Client: A tryptophan lies on a strand in the middle of this site, with a tyrosine nearby. The target is a WYL domain-containing protein from Geomicrobium, possibly just one domain of it, and the binder is an antibody Fv.

Target sequence: MQTILENSCVKRQKLCMIYKSESGNFTKRVVLIQTYDDRLINAWCFKSQAYRRFLRKNILAIEPVNTYG

Starting design: VH: QVHLVQSGSELKKPGASVKVSCKASGYGATLKPVKWVRQAPGQGLEWMGWILAQILEPAYAQGFTGRFVFSLDTSVDTAFLEISSLKTEDTGIYYCATEEEIPVLVSEKDHDFKEVWGRGTLVTVSS VL: QSVLTQPPSASGTPGQSVNISCSGSSSNIGNNDVYWYQQLPGTAPKLLIYRNDFRQSGVPDRFSGSKSDTSASLAISGLRSEDEADYYCATDDDNSPVKLFGGGTKLTVL

Predicted complex (target, then binder):
């Protein structure tokens, strides 16, 4: 995960994320990581067209994407 | 608090160009996203698109993919909208909007969001 | 093509409750979050509701949002004269990199 986050942050690699929100909803989204630490990620969400805060503990899956989305 | 200060009103003739500025100021002022919205006189709101510091290419709504150009100058925390080959139907108020960062000390919730708008720039295109 | 339909007008008296509807399709409201904006006369739009039902900081709790299927609603309880404004729904669209606005609803408080 650390290398994937760093590549997104530095090299503008888009990521596809499965995320469980604090309200309990599961979503699939394409993101571009802006900043991150060991607890939180701030990323541009292409679906919502906004920067979103994601809790790292709530990420169920995250993978690089080959295309701009 | 982040504040967006937009440039003053513009009166132009058809065929001219205009460049509207949107400057972020206040504590922690950065233009991470900048969104642009048009409102023609007596009409509703239209999303024109957005630009990010992280992406080399801005995104434009259909209908705004030609004469409309978004740019950022992060050294002075200012976004620009340039409209070339002005038409009378370009008359309207042009708003910029951005997000205000919510510090981790204030909230760690994954749903918190705050949006800030400029007061708008009136562009009048008249022969 | 924008296809978010709002009634062009709505009205109520002080203290009353009103709902403003927003109708769309599966590719917009159905699959995506809904936002509500207030535009007071002569001012910039202000975000009231984001992600269907969250209020932005500083928005009174008499404003609430909901969605079901391909429709959304803004509810305003305890109407005040200061609520007289234009109200716009907005949503993301599966087929566009940019959000859609509804046509707007002019709310009159009598």
């Amino acid at each position: 995960m650390q290398t994937i986050l760093e590549n997104s942050c530095v090299k503008r690699q888009k990521l596809c994320m499965i995320y469980k929100s604090e309200s309990g909803n599961f979503t699939k989204r394409v993101v571009l990581i802006q900043t991150y630490d060991d607890r939180l990620i701030n990323a541009w969400c292409f679906k919502s067209q906004a920067y979103r805060r994601f809790l790292r503990k709530n990420i169920l899956a995250i993978e690089p994407v080959n295309t701009y989305g | 608090q982040v504040h967006l200060v937009q440039s003053g009103s513009e009166l132009k003739k058809p065929g001219a160009s205009v460049k509207v500025s949107c400057k972020a100021s206040g504590y922690g002022a950065t233009l991470k996203p900048v969104k642009w919205v048009r409102q023609a006189p007596g009409q509703g709101l239209e999303w024109m698109g957005w630009i990010l510091a992280q992406i080399l290419e801005p995104a434009y709504a259909q209908g705004f993919t030609g004469r409309f150009v978004f740019s950022l100058d992060t050294s002075v925390d200012t976004a620009f909208l340039e409209i070339s080959s002005l038409k009378t139907e370009d008359t309207g108020i042009y708003y910029c909007a951005t997000e205000e960062e919510i510090p981790v000390l204030v909230s760690e919730k994954d749903h918190d969001f705050k949006e800030v708008w400029g007061r708008g720039t009136l562009v009048t295109v008249s022969s | 093509q924008s296809v978010l339909t709002q009634p062009p007008s709505a009205s109520g008296t002080p203290g009353q409750s009103v709902n403003i509807s927003c109708s769309g399709s599966s590719s917009n409201i159905g699959n995506n979050d809904v936002y509500w904006y207030q535009q007071l006369p002569g001012t910039a739009p202000k975000l009231l509701i984001y992600r269907n039902d969250f209020r932005q900081s500083g928005v009174p709790d008499r404003f609430s949002g909901s969605k079901s299927d391909t429709s959304a609603s803004l509810a305003i309880s305890g109407l005040r004269s200061e609520d007289e404004a234009d109200y716009y729904c907005a949503t993301d669209d599966d087929n566009s990199p940019v959000k859609l606005f509804g046509g707007g609803t002019k709310l009159t408080v009598l």

Consultant: That tryptophan is W44 and the tyrosine is Y51. Every structure and binding effect here is predicted by computation rather than measured in a laboratory. Numbering runs sequentially along each chain, without an antibody numbering scheme. Binder residues are marked heavy-chain or light-chain; unmarked residues are the target's.

Client: What does the first round, heavy-chain F113->L in CDR-H3, do?

Consultant: It scores far below the starting design. The phenylalanine rests against A50, and with leucine no reliable pose emerges. Covering such a small residue may take a broad ring.

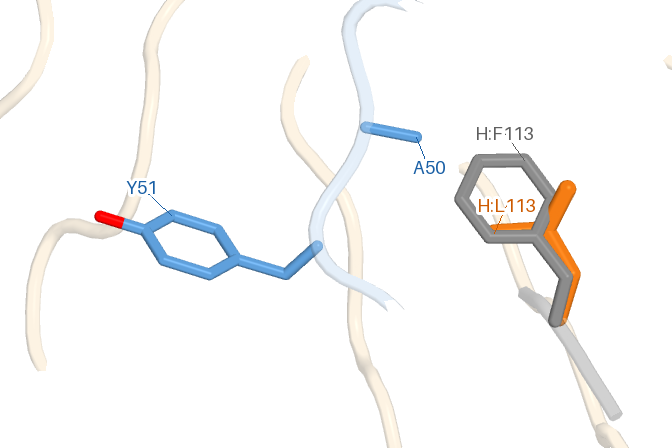
Heavy-chain F113->L is overlaid on the earlier pose near A50 and Y51, with the old side chain gray, the new one orange and target residues blue. The close-ups each come from a single predicted structure, whose polar contacts are dashed; only those that persist from model to model count as bonds in the text.

Client: And heavy-chain E99->L, in the same loop?

Consultant: That is a large predicted loss. Glutamate lies against A50 and Y51 and hydrogen-bonds to the Y51 backbone. Leucine's side chain cannot make that bond, which may be why the docking becomes uncertain.

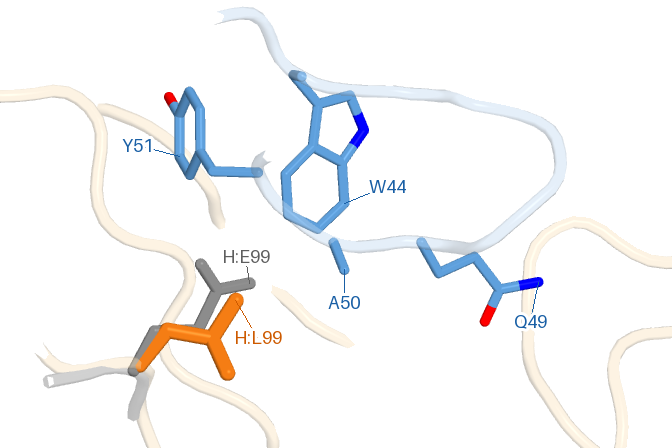
Heavy-chain E99->L is overlaid on the earlier pose near W44, Q49, A50 and Y51.

Client: How about heavy-chain L52->F and I102->L with light-chain S96->R?

Consultant: The trio badly underperforms in silico. Originally, heavy-chain L52 in CDR-H2 nestles against W44 and Y51, heavy-chain I102 bonds to R53 through its backbone, and light-chain S96 grazes Q49. The variant has no dependable pose, and no substitution can be singled out.

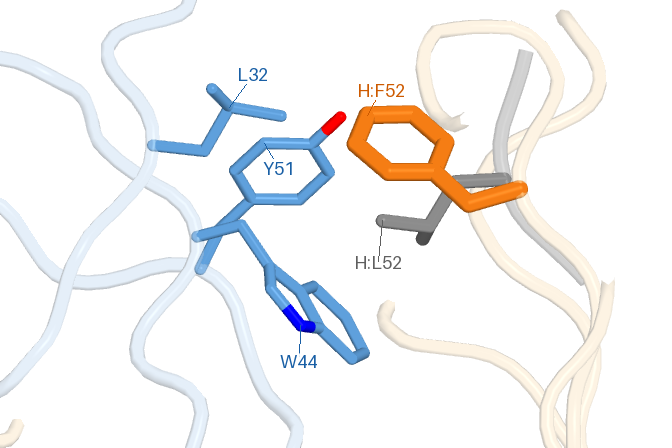
Heavy-chain L52->F is shown with L32, W44 and Y51.

Client: What of heavy-chain A53->E and E108->Y, plus light-chain K99->L?

Consultant: They are inferior by the score. Heavy-chain A53 only brushes R12, but tyrosine forfeits the heavy-chain E108 salt bridge to R39, and leucine lacks the amine that light-chain K99 offers the S48 backbone. Either could matter, though the new pose is too uncertain to tell.

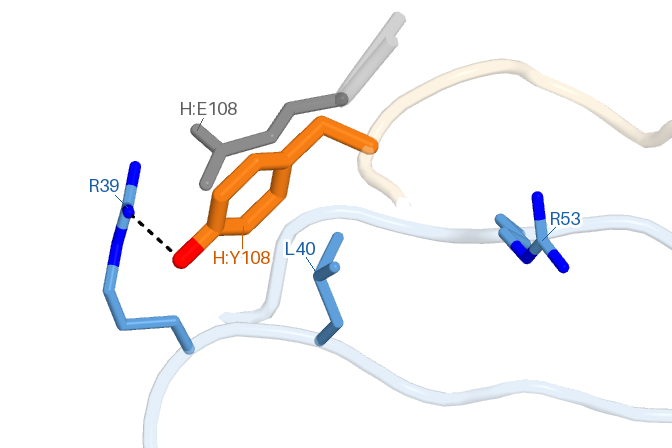
Heavy-chain E108->Y is shown with R39, L40 and R53.

Client: Next is heavy-chain P33->D in CDR-H1, together with heavy-chain I102->L.

Consultant: This pair is predicted to boost binding and becomes the running best. Aspartate keeps proline's contact with W44 but not Y51, while leucine loses the backbone bond to R53. Elsewhere, heavy-chain K35 settles against Q49, heavy-chain I55 meets R12, and light-chain D92 bonds to Q49, although heavy-chain D110 leaves Y19. The benefit may come from this resettling, and neither substitution can take sole credit.

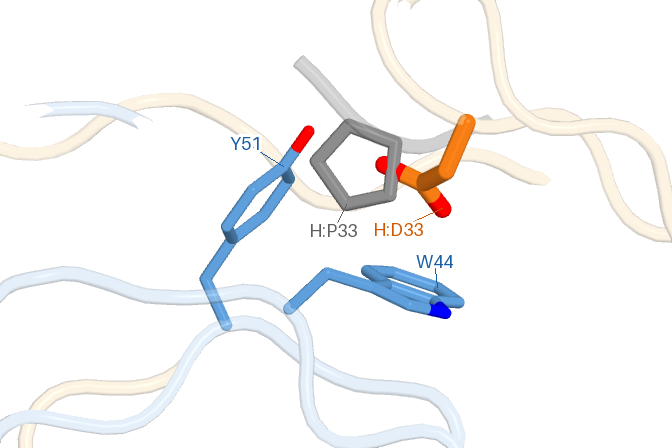
Heavy-chain P33->D is shown with W44 and Y51.

Client: With that pair carried forward, how does heavy-chain Q54->Y in CDR-H2 fare?

Consultant: It scores below the running best. Tyrosine keeps the backbone bond to R12 and the contact with L32, but loses glutamine's hydrogen bond to the I33 backbone. That strand seems to suit a flexible hydrogen-bond donor more than a rigid ring.

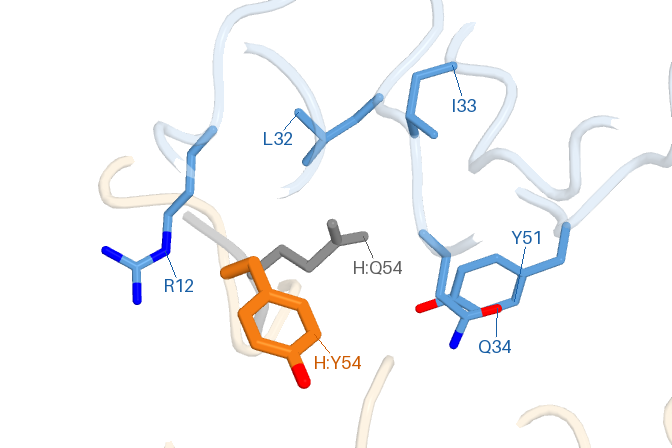
Heavy-chain Q54->Y is shown with R12, L32, I33, Q34 and Y51.

Client: What about heavy-chain D33->E, L52->M and E99->Y together?

Consultant: They are predicted to diminish binding sharply. The first two positions touch W44 and the third bonds to the Y51 backbone. Altering all of them disturbs the center of the site, and no trustworthy pose remains to apportion blame.

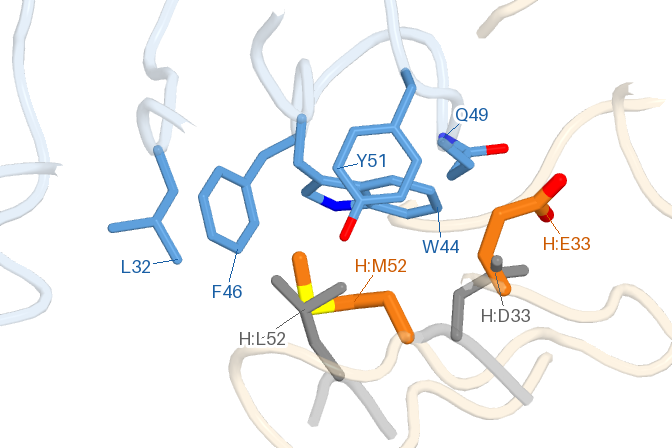
Heavy-chain L52->M and D33->E are shown with L32, W44, F46, Q49 and Y51.

Client: And heavy-chain I55->D, in CDR-H2?

Consultant: It is far inferior by the score. Isoleucine lies against R12 and F46; aspartate touches L32 instead and forms no salt bridge with R12. This patch apparently wants a nonpolar side chain, despite the nearby positive charge.

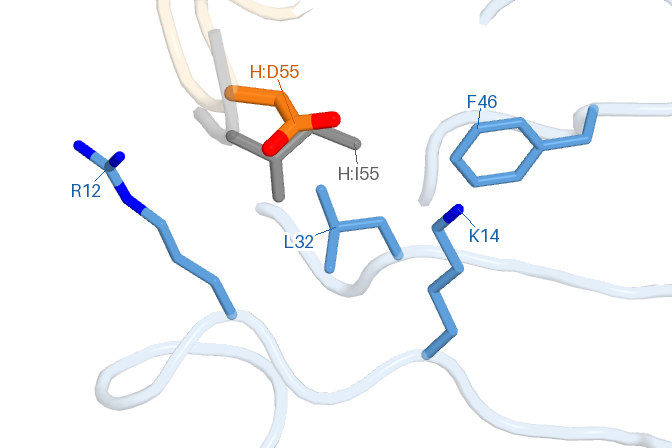
Heavy-chain I55->D is shown with R12, K14, L32 and F46.

Client: Suppose heavy-chain Q54->N joins light-chain D92->N and P97->S, both in CDR-L3?

Consultant: The result is a predicted loss. The shorter heavy-chain N54 bonds to Q34 rather than the I33 backbone. Light-chain N92 swaps a bond to Q49 for one to the K47 backbone, while light-chain S97 keeps its backbone bond to Q49. Heavy-chain K35 also releases Q49, and light-chain K99 releases S48, so the cost may be shared.

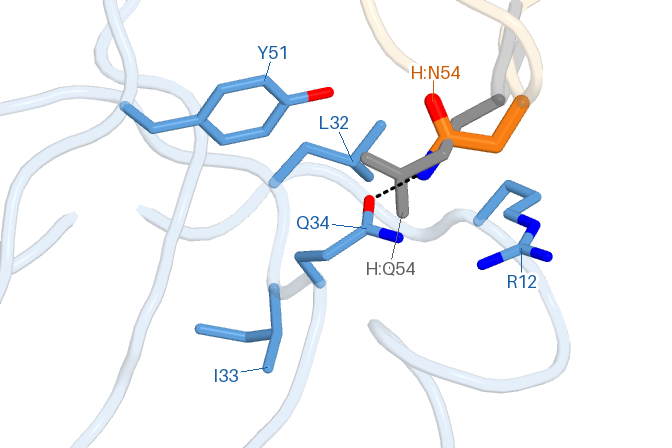
Heavy-chain Q54->N is shown with R12, L32, I33, Q34 and Y51.

Client: How does heavy-chain L52->W do alone?

Consultant: It falls far below the running best in silico. Leucine sits against W44, whereas tryptophan yields no credible pose. The bulky ring probably has too little room there.

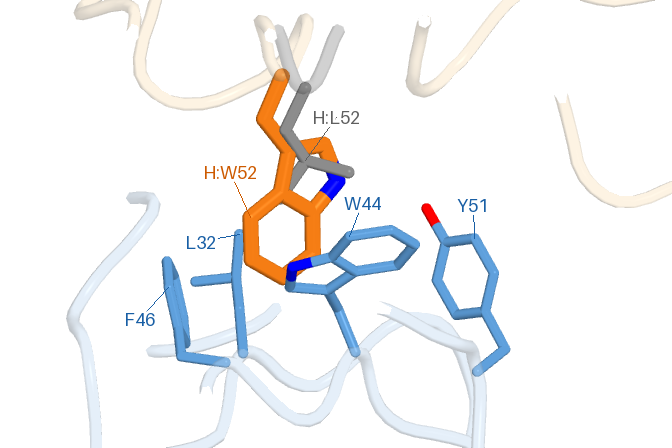
Heavy-chain L52->W is overlaid on the earlier pose near L32, W44, F46 and Y51.

Client: What happens with heavy-chain S107->G, in CDR-H3?

Consultant: It underperforms in silico. Neither the serine in the running best nor the glycine touches the target consistently, so contacts don't explain this. Glycine might make the loop too flexible.

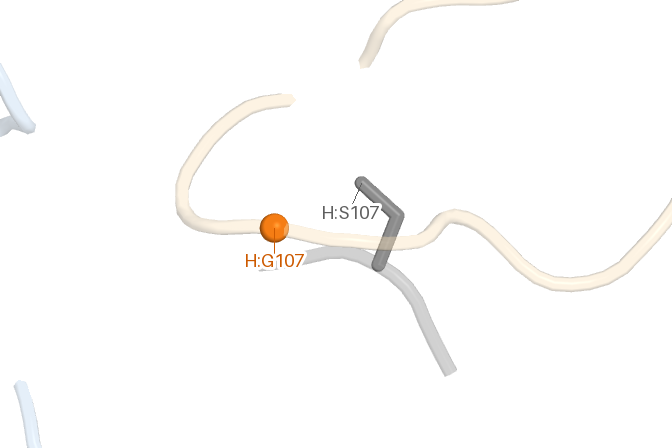
Heavy-chain S107->G is shown with the old binder overlaid on the new pose and no target residue close enough to draw.

Client: And light-chain P97->H?

Consultant: This is predicted to diminish binding. Its own backbone bond to Q49 survives, and light-chain R51 gains one to the Y51 backbone, but light-chain D92 and K99 each lose a bond to Q49. Proline may hold CDR-L3 in shape for its neighbors.

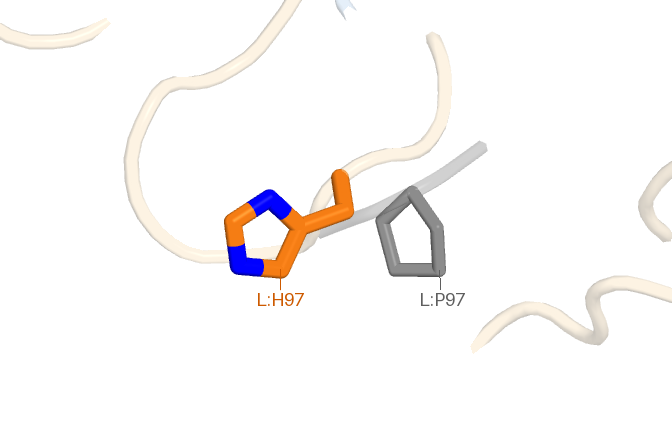
Light-chain P97->H is shown with no target residue close enough to draw.

Client: What does heavy-chain E99->Q give?

Consultant: A predicted gain, making it the new running best. Glutamine preserves both the packing against Y51 and the bond to its backbone. Heavy-chain Q54 picks up Q34, while light-chain D92 loses its bond to Q49. The contacts change little, so the advantage may lie in keeping a polar tip without burying a charge.

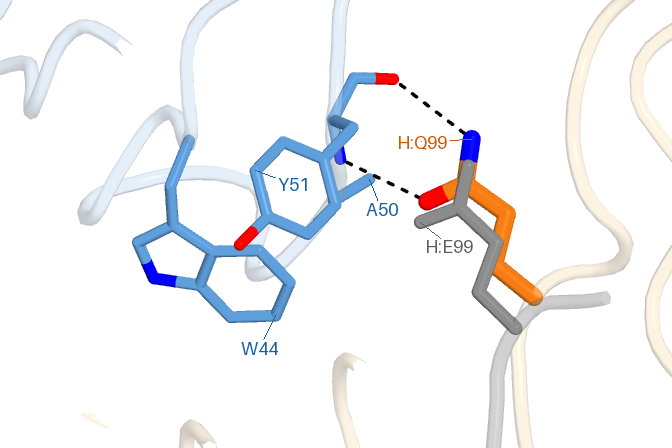
Heavy-chain E99->Q is shown with W44, A50 and Y51.

Client: On that design, how do light-chain N31->D in CDR-L1 and K99->Q in CDR-L3 compare?

Consultant: They score below it. Light-chain D31 gains a backbone bond to K47, but light-chain Q99 loses lysine's bond to the S48 backbone and retains only its own backbone bond to Q49. Lysine's reach may matter, though the pairing leaves that unproven.

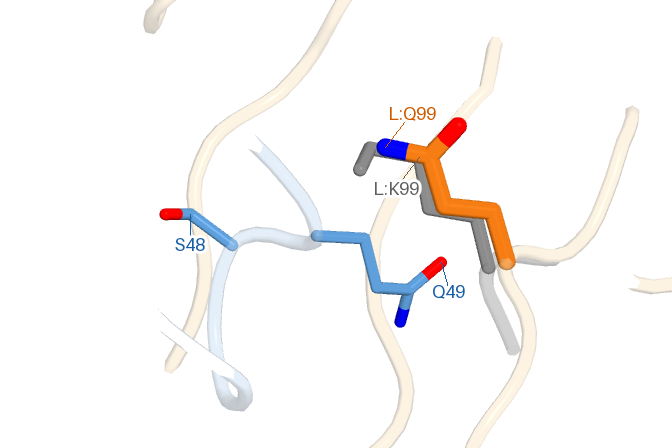
Light-chain K99->Q is shown with S48 and Q49.

Client: And heavy-chain Q99->Y?

Consultant: That brings a large predicted loss. Tyrosine leans on W44 and A50 but abandons the Y51 backbone bond, and heavy-chain K35 loses Q49. Taken with the leucine result, this suggests that the position needs a slender polar side chain.

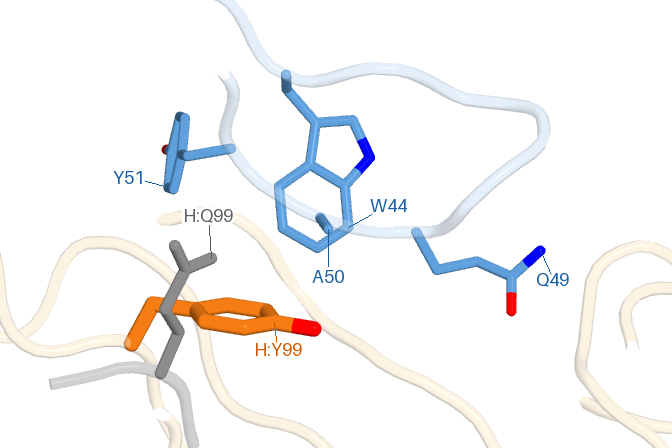
Heavy-chain Q99->Y is shown with W44, Q49, A50 and Y51.

Client: What about heavy-chain Q54->R and L105->Q with light-chain D92->E?

Consultant: The combination is superior by the score and becomes the running best. Arginine loses glutamine's bond to Y51 but keeps those to R12 and the I33 backbone, and it also reaches the backbone of C9 in the helix. Light-chain E92 lies more fully against K47 and S48, while heavy-chain Q105 gives up a faint touch on L40. The longer side chains plausibly help, but none is isolated.

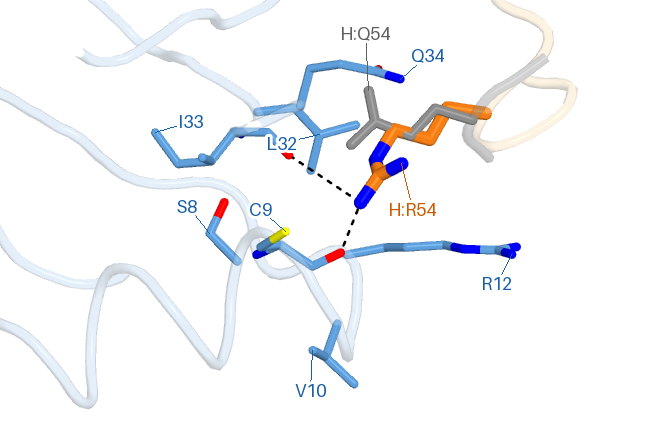
Heavy-chain Q54->R is shown with C9, R12, L32, I33 and Q34.

Client: From there, how do heavy-chain L52->Y and D112->N fare?

Consultant: They score far below the running best. Tyrosine touches W44 and Y51, as leucine does, but heavy-chain I55 loses R12 and heavy-chain E57 loses its salt bridge to K14. In CDR-H3, asparagine gives up the salt bridge to R53. Both crowding and lost charge pairing could contribute.

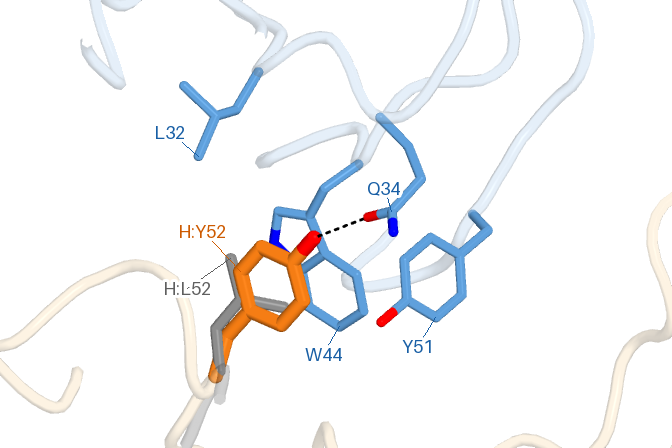
Heavy-chain L52->Y is shown with L32, Q34, W44 and Y51.

Client: And heavy-chain L52->W and V104->Y with light-chain Y35->L?

Consultant: The set is predicted to diminish binding greatly. Tryptophan spreads across L32, Q34, W44, F46 and Y51, even bonding to Y51, yet heavy-chain I55 loses R12 and L32, and the K14 salt bridge breaks. Heavy-chain Y104 only skims R53, like the valine, and light-chain L35 loses a faint touch on S48. Since tryptophan also scores poorly alone, it probably adds contacts at its neighbors' expense.

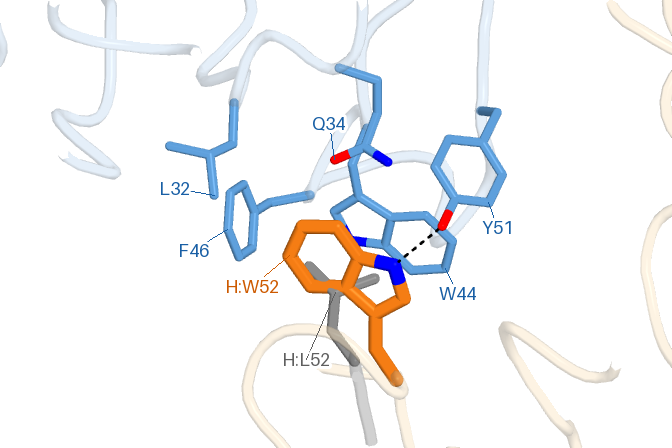
Heavy-chain L52->W is shown with L32, Q34, W44, F46 and Y51.

Client: Which design is best overall?

Consultant: The one carrying heavy-chain P33->D, Q54->R, E99->Q, I102->L and L105->Q with light-chain D92->E. It far outperforms the start in silico, and its interface is modelled with confidence.

Final design: VH: QVHLVQSGSELKKPGASVKVSCKASGYGATLKDVKWVRQAPGQGLEWMGWILARILEPAYAQGFTGRFVFSLDTSVDTAFLEISSLKTEDTGIYYCATQEELPVQVSEKDHDFKEVWGRGTLVTVSS VL: QSVLTQPPSASGTPGQSVNISCSGSSSNIGNNDVYWYQQLPGTAPKLLIYRNDFRQSGVPDRFSGSKSDTSASLAISGLRSEDEADYYCATEDDNSPVKLFGGGTKLTVL

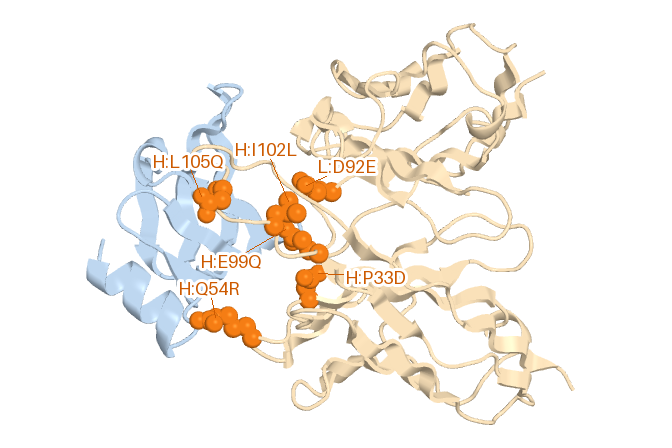
The final complex shows the target in pale blue, the binder in pale orange and the side chains that differ from the start as orange spheres.

Client: So what does this target want from a binder?

Consultant: The predictions favor a close fit around W44 and Y51, supplied by heavy-chain D33, W50 and a compact L52, with nonpolar heavy-chain I55 beside R12 and L32 and aromatic heavy-chain F113 over A50.

They also favor polar side chains that reach the target's backbone: neutral heavy-chain Q99 for Y51, a long donor such as heavy-chain R54 for I33 and C9, heavy-chain K35 for Q49, and light-chain K99 for S48, perhaps positioned by light-chain P97. Around the rim, acidic heavy-chain E57, E108, D110 and D112 pair with K14, R39, R52 and R53 respectively, though their individual worth is untested.

The predictions disfavor bulky rings at heavy-chain 52, 54 and 99, leucine at heavy-chain 99 or 113, aspartate at heavy-chain 55, glycine at heavy-chain 107 and histidine at light-chain 97. Extra contact appears to be a poor trade when it displaces a backbone hydrogen bond or a well-placed neighbor.